# Substitutions in a minibinder against 6-carboxy-5,6,7,8-tetrahydropterin synthase

The starting design is a 63-residue minibinder that lays its first helix across loops and strands of *Desulfosporosinus* 6-carboxy-5,6,7,8-tetrahydropterin synthase. None of these binders was made or assayed; all structures and outcomes are computed.

Target: MFQVCVRAHFDAAHFIRDYDGDCSNLHGHRWDVEVCIAGKQLDHLGMLIDFKEVKQSIRKTLKSLDHGLLNNLTSFGPEGVNPTAENLAQFLFLEFKRDLVLEDKRLAWVKVFESPDTWAIFKED

Starting design: GPDDEDVVIIDLGDGNKYEISRKFFEEIKDELIKRGLASNDEEVSKYIAKMIKDGNLTLRKVN

In silico complex, binder last:
């Protein structure tokens, strides 16, 4: 089983609704994101998937979040969920799963860094 | 306009200037107005400058 990973980032503001503390204030930072693709078969060049194509697809999705307020997305708005690292990891997993052409490979997990030392991971069971 | 992205320049007053898209500025403005933390663009710009200074917002530096 091979896993190949790609790291990207975007900058966005967010706040956590109904929280008693600093996270309820409007704030932003760099969001680092790691995306892992898993599979058993390499192509005739020895690659699981082309890193360039994965990076391009991921950056396209992240560009739609970049330099914006996450709470204004429908998924993170008043009828959605708080834009926590956990919920963002799930959101991005579903977006990347829809957008990537994986064939016999699968999206193993998405990791979202809240800080250099803290992160959340979403994966399907 | 629709073909060009308007930007707002946030001047920290210390020689550092940052740019923010008009769209993102208006998103922040709308939230600050809802919270009673700003009522006009000048107050919004001051709030954003404080966020940058305090490390609570990262934007592209233009100088």
């Amino acid at each position: 089983m091979f896993q190949v990973c790609v790291r990207a980032h975007f900058d966005a503001a967010h706040f956590i609704r109904d929280y008693d503390g600093d996270c309820s204030n409007l704030h932003g930072h760099r969001w680092d994101v790691e995306v892992c693709i898993a599979g058993k078969q390499l192509d005739h060049l020895g690659m699981l998937i082309d890193f360039k194509e994965v990076k391009q697809s991921i950056r396209k999705t992240l560009k739609s979040l970049d330099h914006g307020l996450l709470n204004n997305l429908t998924s993170f708005g008043p009828e959605g969920v708080n834009p926590t690292a956990e919920n963002l990891a799930q959101f991005l997993f579903l977006e990347f799963k829809r957008d990537l052409v994986l064939e016999d490979k699968r999206l193993a997990w998405v990791k979202v860094f809240e800080s250099p030392d803290t992160w959340a991971i979403f994966k399907e069971d | 306009g629709p073909d060009d992205e308007d930007v707002v320049i946030i001047d920290l007053g210390d020689g550092n200037k940052y740019e923010i898209s008009r769209k993102f500025f208006e998103e922040i403005k709308d939230e600050l107005i809802k919270r009673g933390l700003a009522s006009n663009d000048e107050e919004v710009s001051k709030y954003i400058a404080k966020m940058i200074k305090d490390g609570n917002l990262t934007l592209r530096k233009v100088n």

On binder helix 1, Phe24 rests against target Ala13, His67 and Gly68, while Glu27 hydrogen-bonds to target Leu69 and Asn72. Binder Ile28, Leu32 and Met51 gather around target Leu26, and binder Asn56 pairs backbones with target Gly28. Below, residues belong to the binder unless marked as the target's, and each variant is compared with the incumbent, the best design so far.

## L37K

L37K is predicted to be tolerated, leaving the incumbent in place. Neither leucine nor lysine makes steady target contact from this loop position.

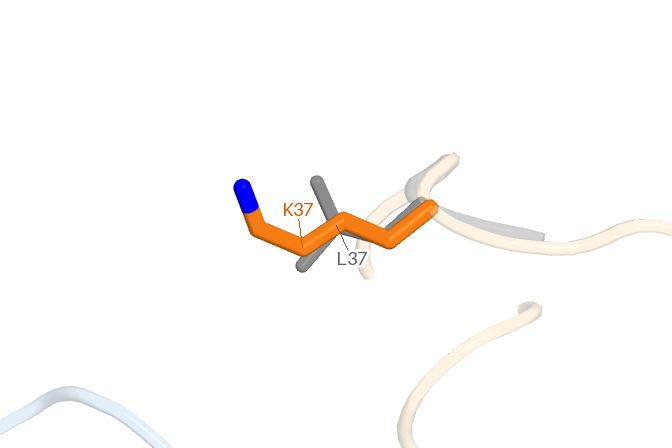
L37K, old side chain gray and new orange, with no target residue (blue in other close-ups) near enough to draw. Here and below, any dashes link polar atoms that lie close in one sampled model; the description keeps to bonds found in a majority of the models.

## I28L

I28L leaves the ranking about the same and is not kept. Both isomers pack from helix 1 against target Leu26, suggesting that this hydrophobic contact accepts either branching pattern.

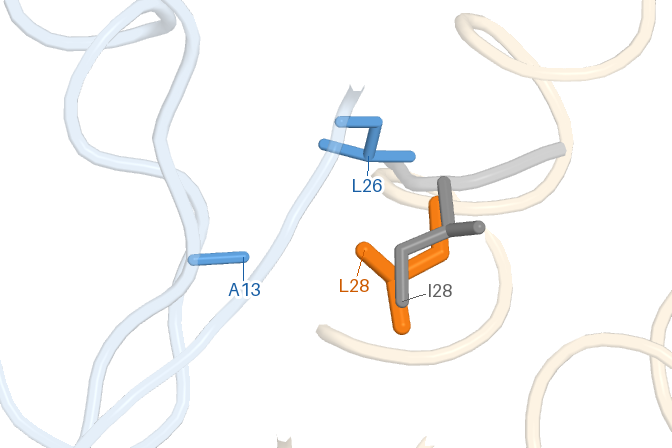
I28L beside target Ala13 and Leu26.

## R35Q

R35Q ranks higher and becomes the incumbent. Arg35, on helix 1, hydrogen-bonds to the backbone of target Ser24; glutamine bonds to the backbones of target Ser24 and Leu26. Its shorter amide, both donor and acceptor, may suit this loop better. Glu31 also gains packing against target Leu26 and Leu69, although Asn56 loses its backbone pairing.

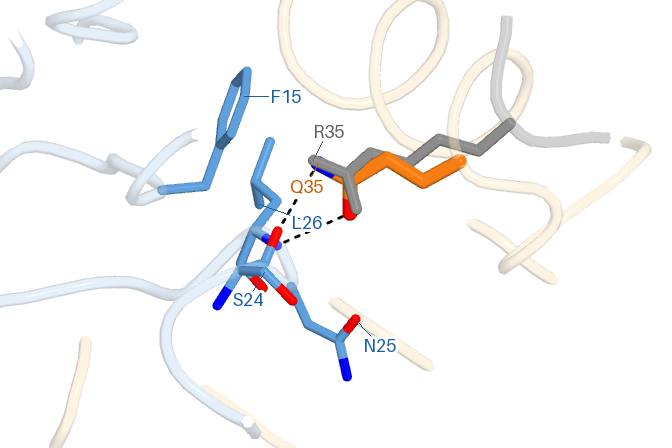
R35Q with target Phe15, Ser24, Asn25 and Leu26.

## Q35M/L59I

Predicted affinity decreases with Q35M/L59I. Methionine trades glutamine's hydrogen bonds for packing against target Phe15 and Cys23, and loop residue 59 loses a faint contact with target His67. The binder shifts, separating Glu27 from target Asn72. Lost polar contacts may be responsible, but neither substitution is isolated.

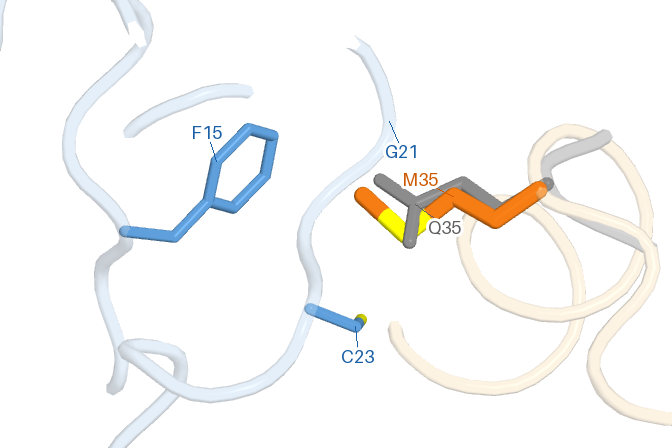
Q35M near target Phe15, Gly21 and Cys23, with the old binder overlaid on the new pose.

## G1S/S21T/F24Y/I52V

G1S/S21T/F24Y/I52V is predicted to be advantageous and is carried forward. Tyr24 keeps the phenylalanine's contacts, adds target Ala12 and hydrogen-bonds to the backbone of target Ala13, plausibly through its hydroxyl. In the shifted pose, loop residue Thr21 and helical Lys23 newly engage target His67, and Asn56 regains its pairing. Positions 1 and 52 make no steady contact. Tyrosine is an attractive explanation, but the gain belongs to the set.

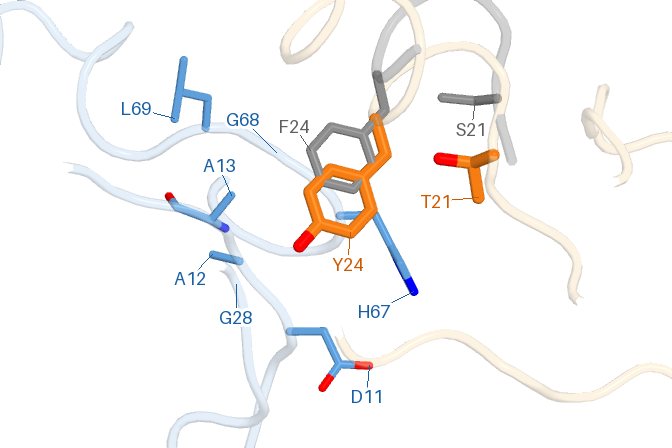
F24Y and S21T with target residues including Ala12, Ala13, His67 and Gly68.

## L37K on the updated incumbent

L37K again ranks about level and is set aside. Leu37 now packs against target Cys23, whereas lysine only grazes target Asn25. Firmer contact between Ile28 and target Leu26 may compensate.

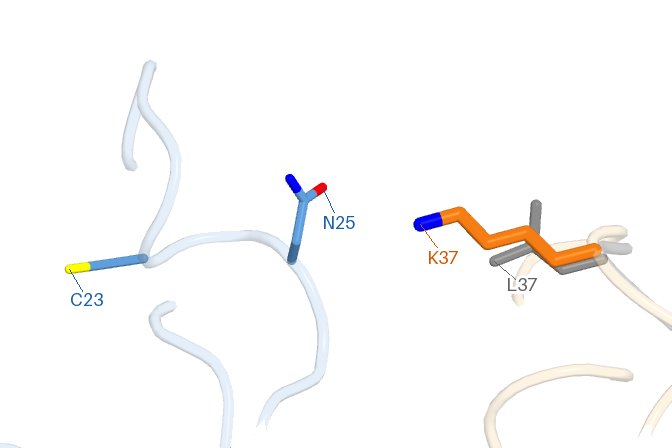
L37K beside target Cys23 and Asn25.

## K23R/Y24F/I28K/Y47I

K23R/Y24F/I28K/Y47I ranks far lower, and the variant cannot be placed reliably. In the incumbent, Lys23, Tyr24 and helix 2 residue Tyr47 all hydrogen-bond to the target backbone. Disturbing these bonds could matter, as could a new charge near target Leu26. Earlier designs dock with Phe24, so that reversion alone is an unlikely explanation.

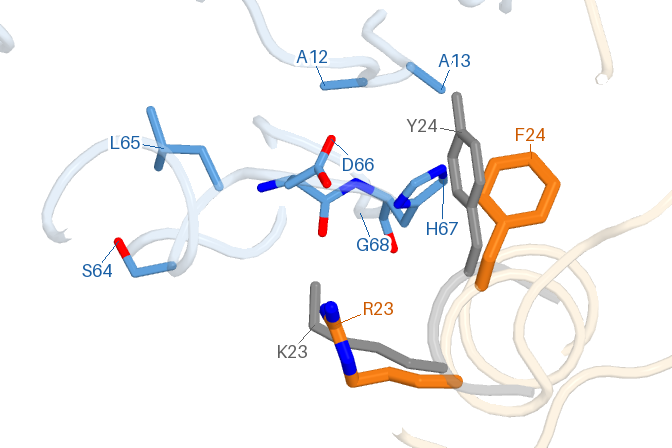
Y24F and K23R overlaid on the earlier pose, near target Ala13, Asp66 and His67.

## Y24E/E27D/L32F/L57M

Y24E/E27D/L32F/L57M is predicted to be severely damaging and yields no dependable pose. It replaces the ring at 24 with a carboxylate, shortens the side chain reaching target Asn72, and alters the leucines against target Leu26 and Gly28. Their individual costs cannot be separated.

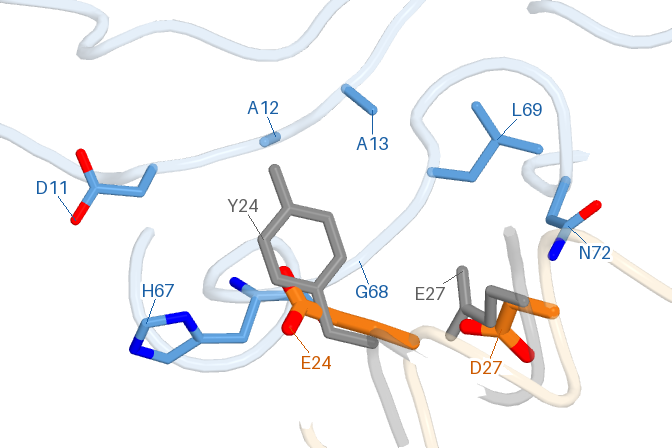
Y24E and E27D with target residues including Ala13, His67, Leu69 and Asn72.

## S45A

With S45A, predicted affinity is essentially unchanged, and the incumbent stays. This helix 2 position has no lasting target contact with either side chain.

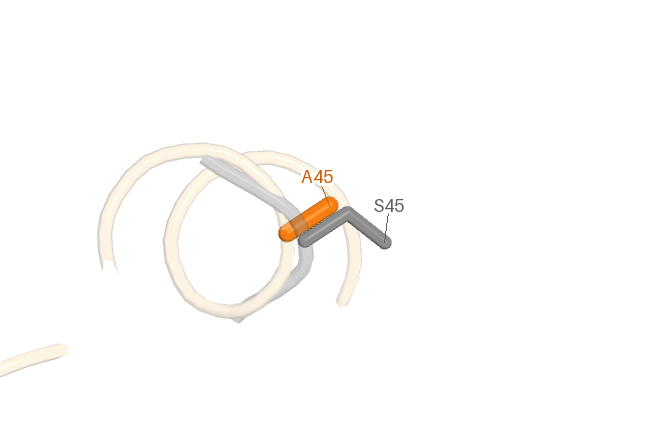
S45A, with no target residue close enough to show.

## D3Y/V7P

Predicted affinity increases with D3Y/V7P, which becomes the incumbent. Unlike aspartate, Tyr3 reaches from the N-terminal loop to target His67, whose imidazole is a reasonable partner for an aromatic ring. Lys23 exchanges its hydrogen bond to that histidine for packing. Residue 7 stays off the interface, though proline could contribute by stiffening its loop.

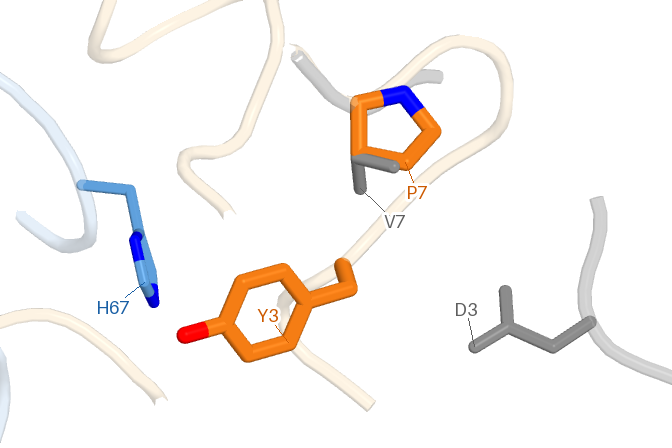
D3Y and V7P with target His67, the old binder superimposed on the new pose.

## Q35E/L57Q

Q35E/L57Q ranks much lower, with no reliable placement. Gln35 at this stage hydrogen-bonds to the backbone of target Cys23, and glutamate lacks its side-chain donor. L57Q meanwhile makes the loop contact with target Gly28 polar. Either change could be costly.

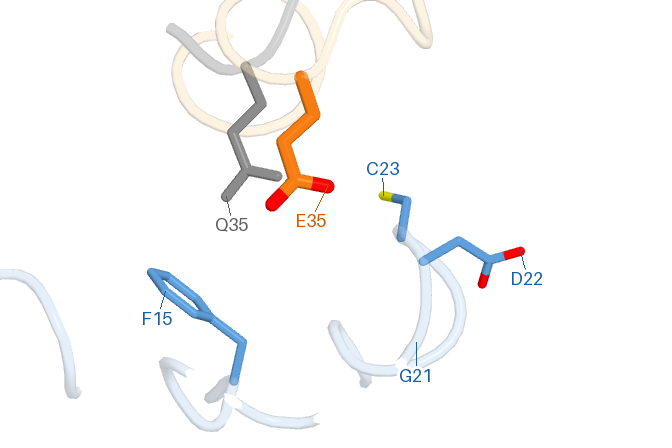
Q35E near target Phe15, Gly21, Asp22 and Cys23.

## Y24N

Y24N alone sharply decreases predicted affinity and leaves the pose uncertain. Tyr24 spans target Ala12, Ala13, His67 and Gly68. Asparagine can form hydrogen bonds but is probably too small and polar to bridge this strand and loop.

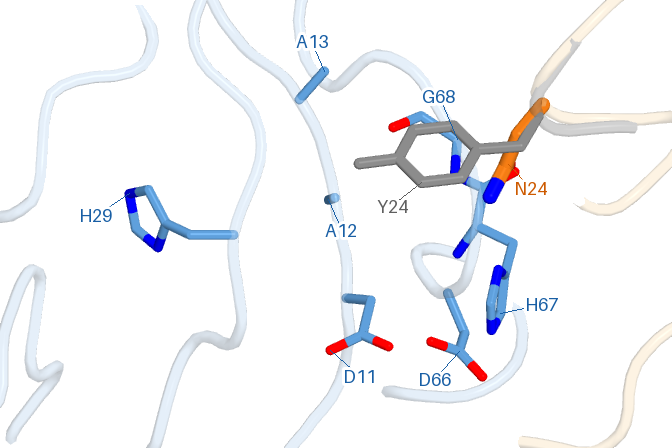
Y24N overlaid on the earlier pose, with target residues including Ala12, Ala13, His67 and Gly68.

## L57G

L57G is predicted to be highly damaging. Leucine's packing against target Gly28 gives way to glancing contacts with target Asp11, His29 and Arg30, and Lys23 disengages from target Asp66 and His67. Glycine removes bulk and adds flexibility, which may loosen the loop.

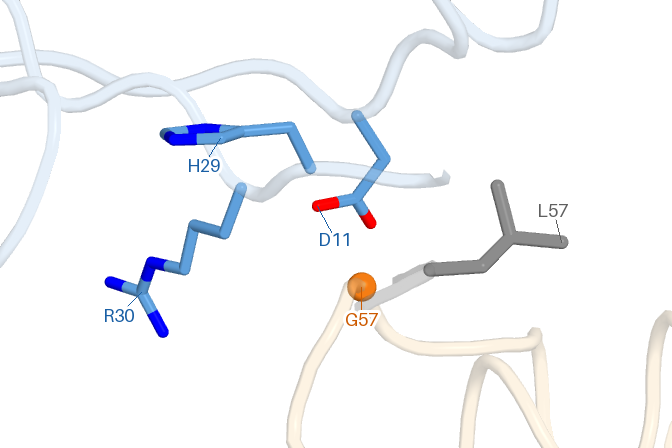
L57G near target Asp11, His29 and Arg30, with the old binder overlaid on the new pose.

## Y3L

Y3L ranks far below the incumbent. Leucine does not maintain tyrosine's contact with target His67, and Pro2 and Thr21 also leave that histidine as the binder shifts. Hydrophobicity alone apparently cannot replace the ring.

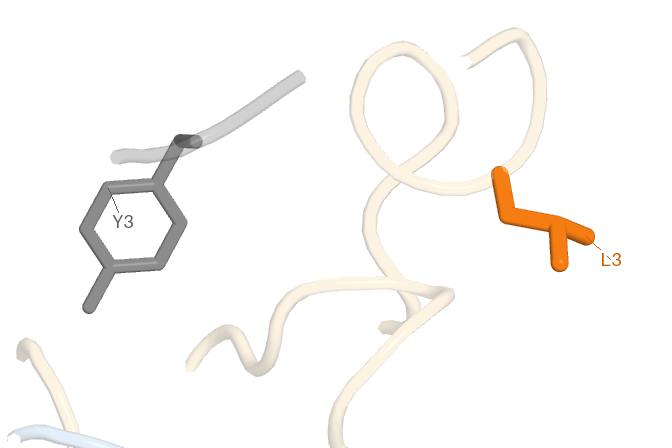
Y3L, with the old binder superimposed on the new pose and no target residue in range.

## Y24S/E27Y/E31I/Q35L

Predicted affinity decreases steeply with Y24S/E27Y/E31I/Q35L, and no trustworthy pose emerges. Helix 1 loses its ring at 24, the hydrogen-bonding Glu27 and Gln35, and the glutamate lying against target Phe15 and Leu69. The result is consistent with Y24N but singles out no position.

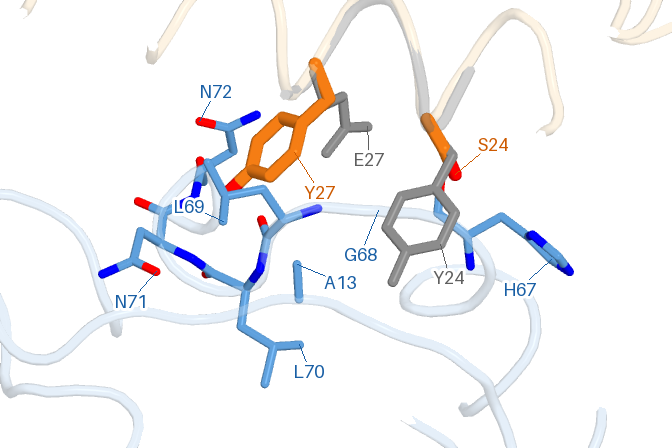
Y24S and E27Y overlaid on the earlier pose, near target Ala13, His67, Leu69 and Asn72.

## Y24I/E27H/Q35L/L37M

Y24I/E27H/Q35L/L37M ranks much lower and docks differently. Leu35 and Met37 occupy the patch around target Ala13 and His67 that Tyr24 vacates. Ile24 only brushes target Asp22 and Cys23, and His27 bonds to the backbones of target Ser24 and Leu26. The patch seems to attract nonpolar groups, but filling it this way does not make up for the original arrangement.

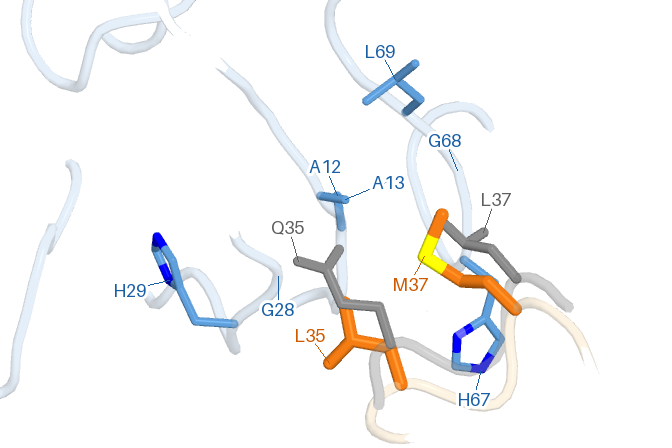
Q35L and L37M near target Ala13, Gly28 and His67, with the old binder overlaid on the new pose.

## L32T

L32T is predicted to be strongly damaging. Leu32 on helix 1 only skims target Cys23 and Leu26, and threonine still skims the latter, so direct contacts explain little. The pose shifts, and Pro2 and Thr21 lose target His67. Threonine's polarity and weaker helix preference may unsettle the binder itself.

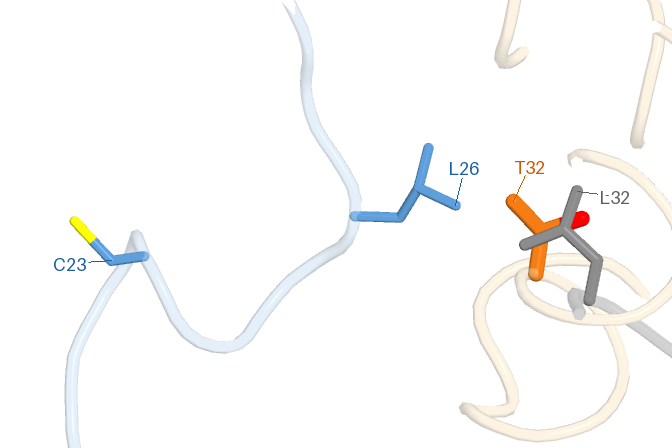
L32T beside target Cys23 and Leu26.

## V44A

V44A ranks higher and is carried forward. Neither residue makes steady target contact from helix 2, so the effect is presumably indirect, perhaps through helix stability or internal packing. Ile28 gains packing against target Ala13 and Leu32 against target Leu26. Lys23 moves its hydrogen bond from target Asp66 to target His67, while Tyr24 loses its backbone pairing with that histidine.

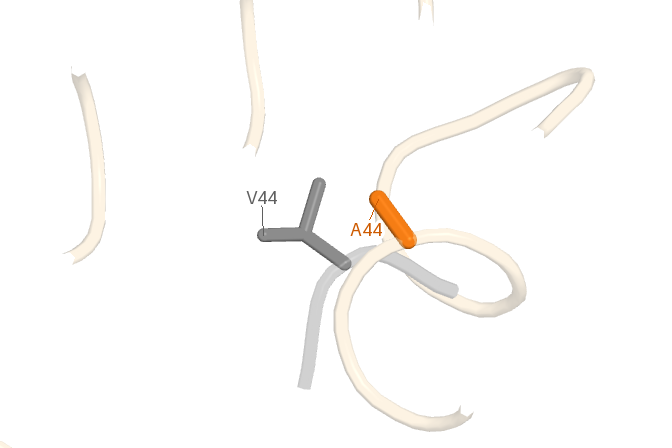
V44A, with no target residue near enough to appear.

## Y24L/L57Q

Y24L/L57Q greatly decreases predicted affinity. Leu24 still touches target His67 and Gly68 but loses target Ala12 and Ala13, including the hydrogen bond to the latter. Gln57 keeps the packing against target Gly28 and adds a bond to its backbone. Leucine's shorter reach at 24 is a plausible cause, though L57Q is never tried alone.

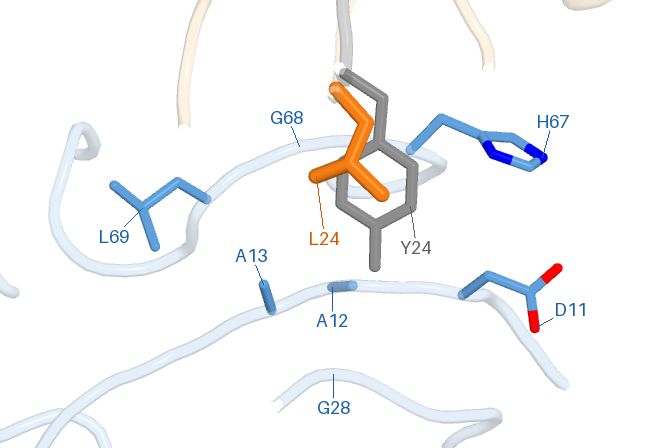
Y24L with target residues including Ala12, Ala13, His67 and Gly68.

## Final design: G1S/D3Y/V7P/S21T/F24Y/R35Q/V44A/I52V

The best design overall is the incumbent established by V44A, which ranks far higher than the start and has a confidently predicted interface.

Final sequence: SPYDEDPVIIDLGDGNKYEITRKYFEEIKDELIKQGLASNDEEASKYIAKMVKDGNLTLRKVN

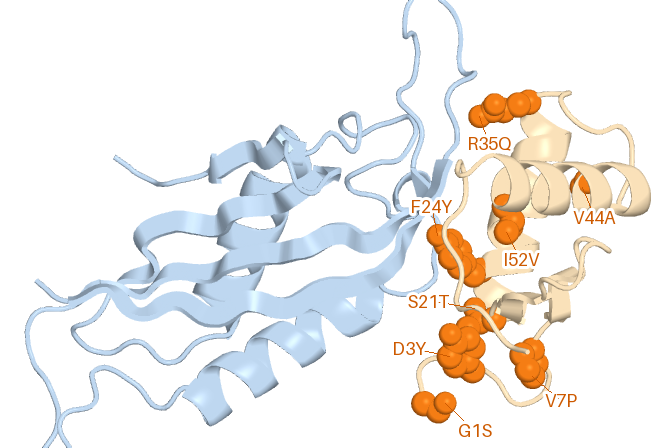
The final complex, target pale blue and binder pale orange, with side chains that differ from the start as orange spheres.

## What the predictions favor

The predictions favor tyrosine at binder position 24, bridging target Ala12 and Ala13 to target His67 and Gly68 while hydrogen-bonding to the strand backbone. Around it, Glu27 bonds to target Leu69 and Asn72, Glu31 lies against target Phe15 and Leu69, and nonpolar Ile28, Leu32 and Met51 cover target Ala13 and Leu26. Pro2, Thr21 and Lys23 engage target His67. Asn56 and Thr58 pair backbones with target Gly28, with leucine preferred between them.

Tyrosine at 3 and a neutral amide at 35 are also favored, although neither keeps a steady contact in the final model, as is alanine at 44, away from the interface. The clearest changes to avoid are a small polar residue at 24, glycine at 57, threonine at 32 and leucine at 3. Replacing several of helix 1's contact residues at once is also consistently predicted to be damaging.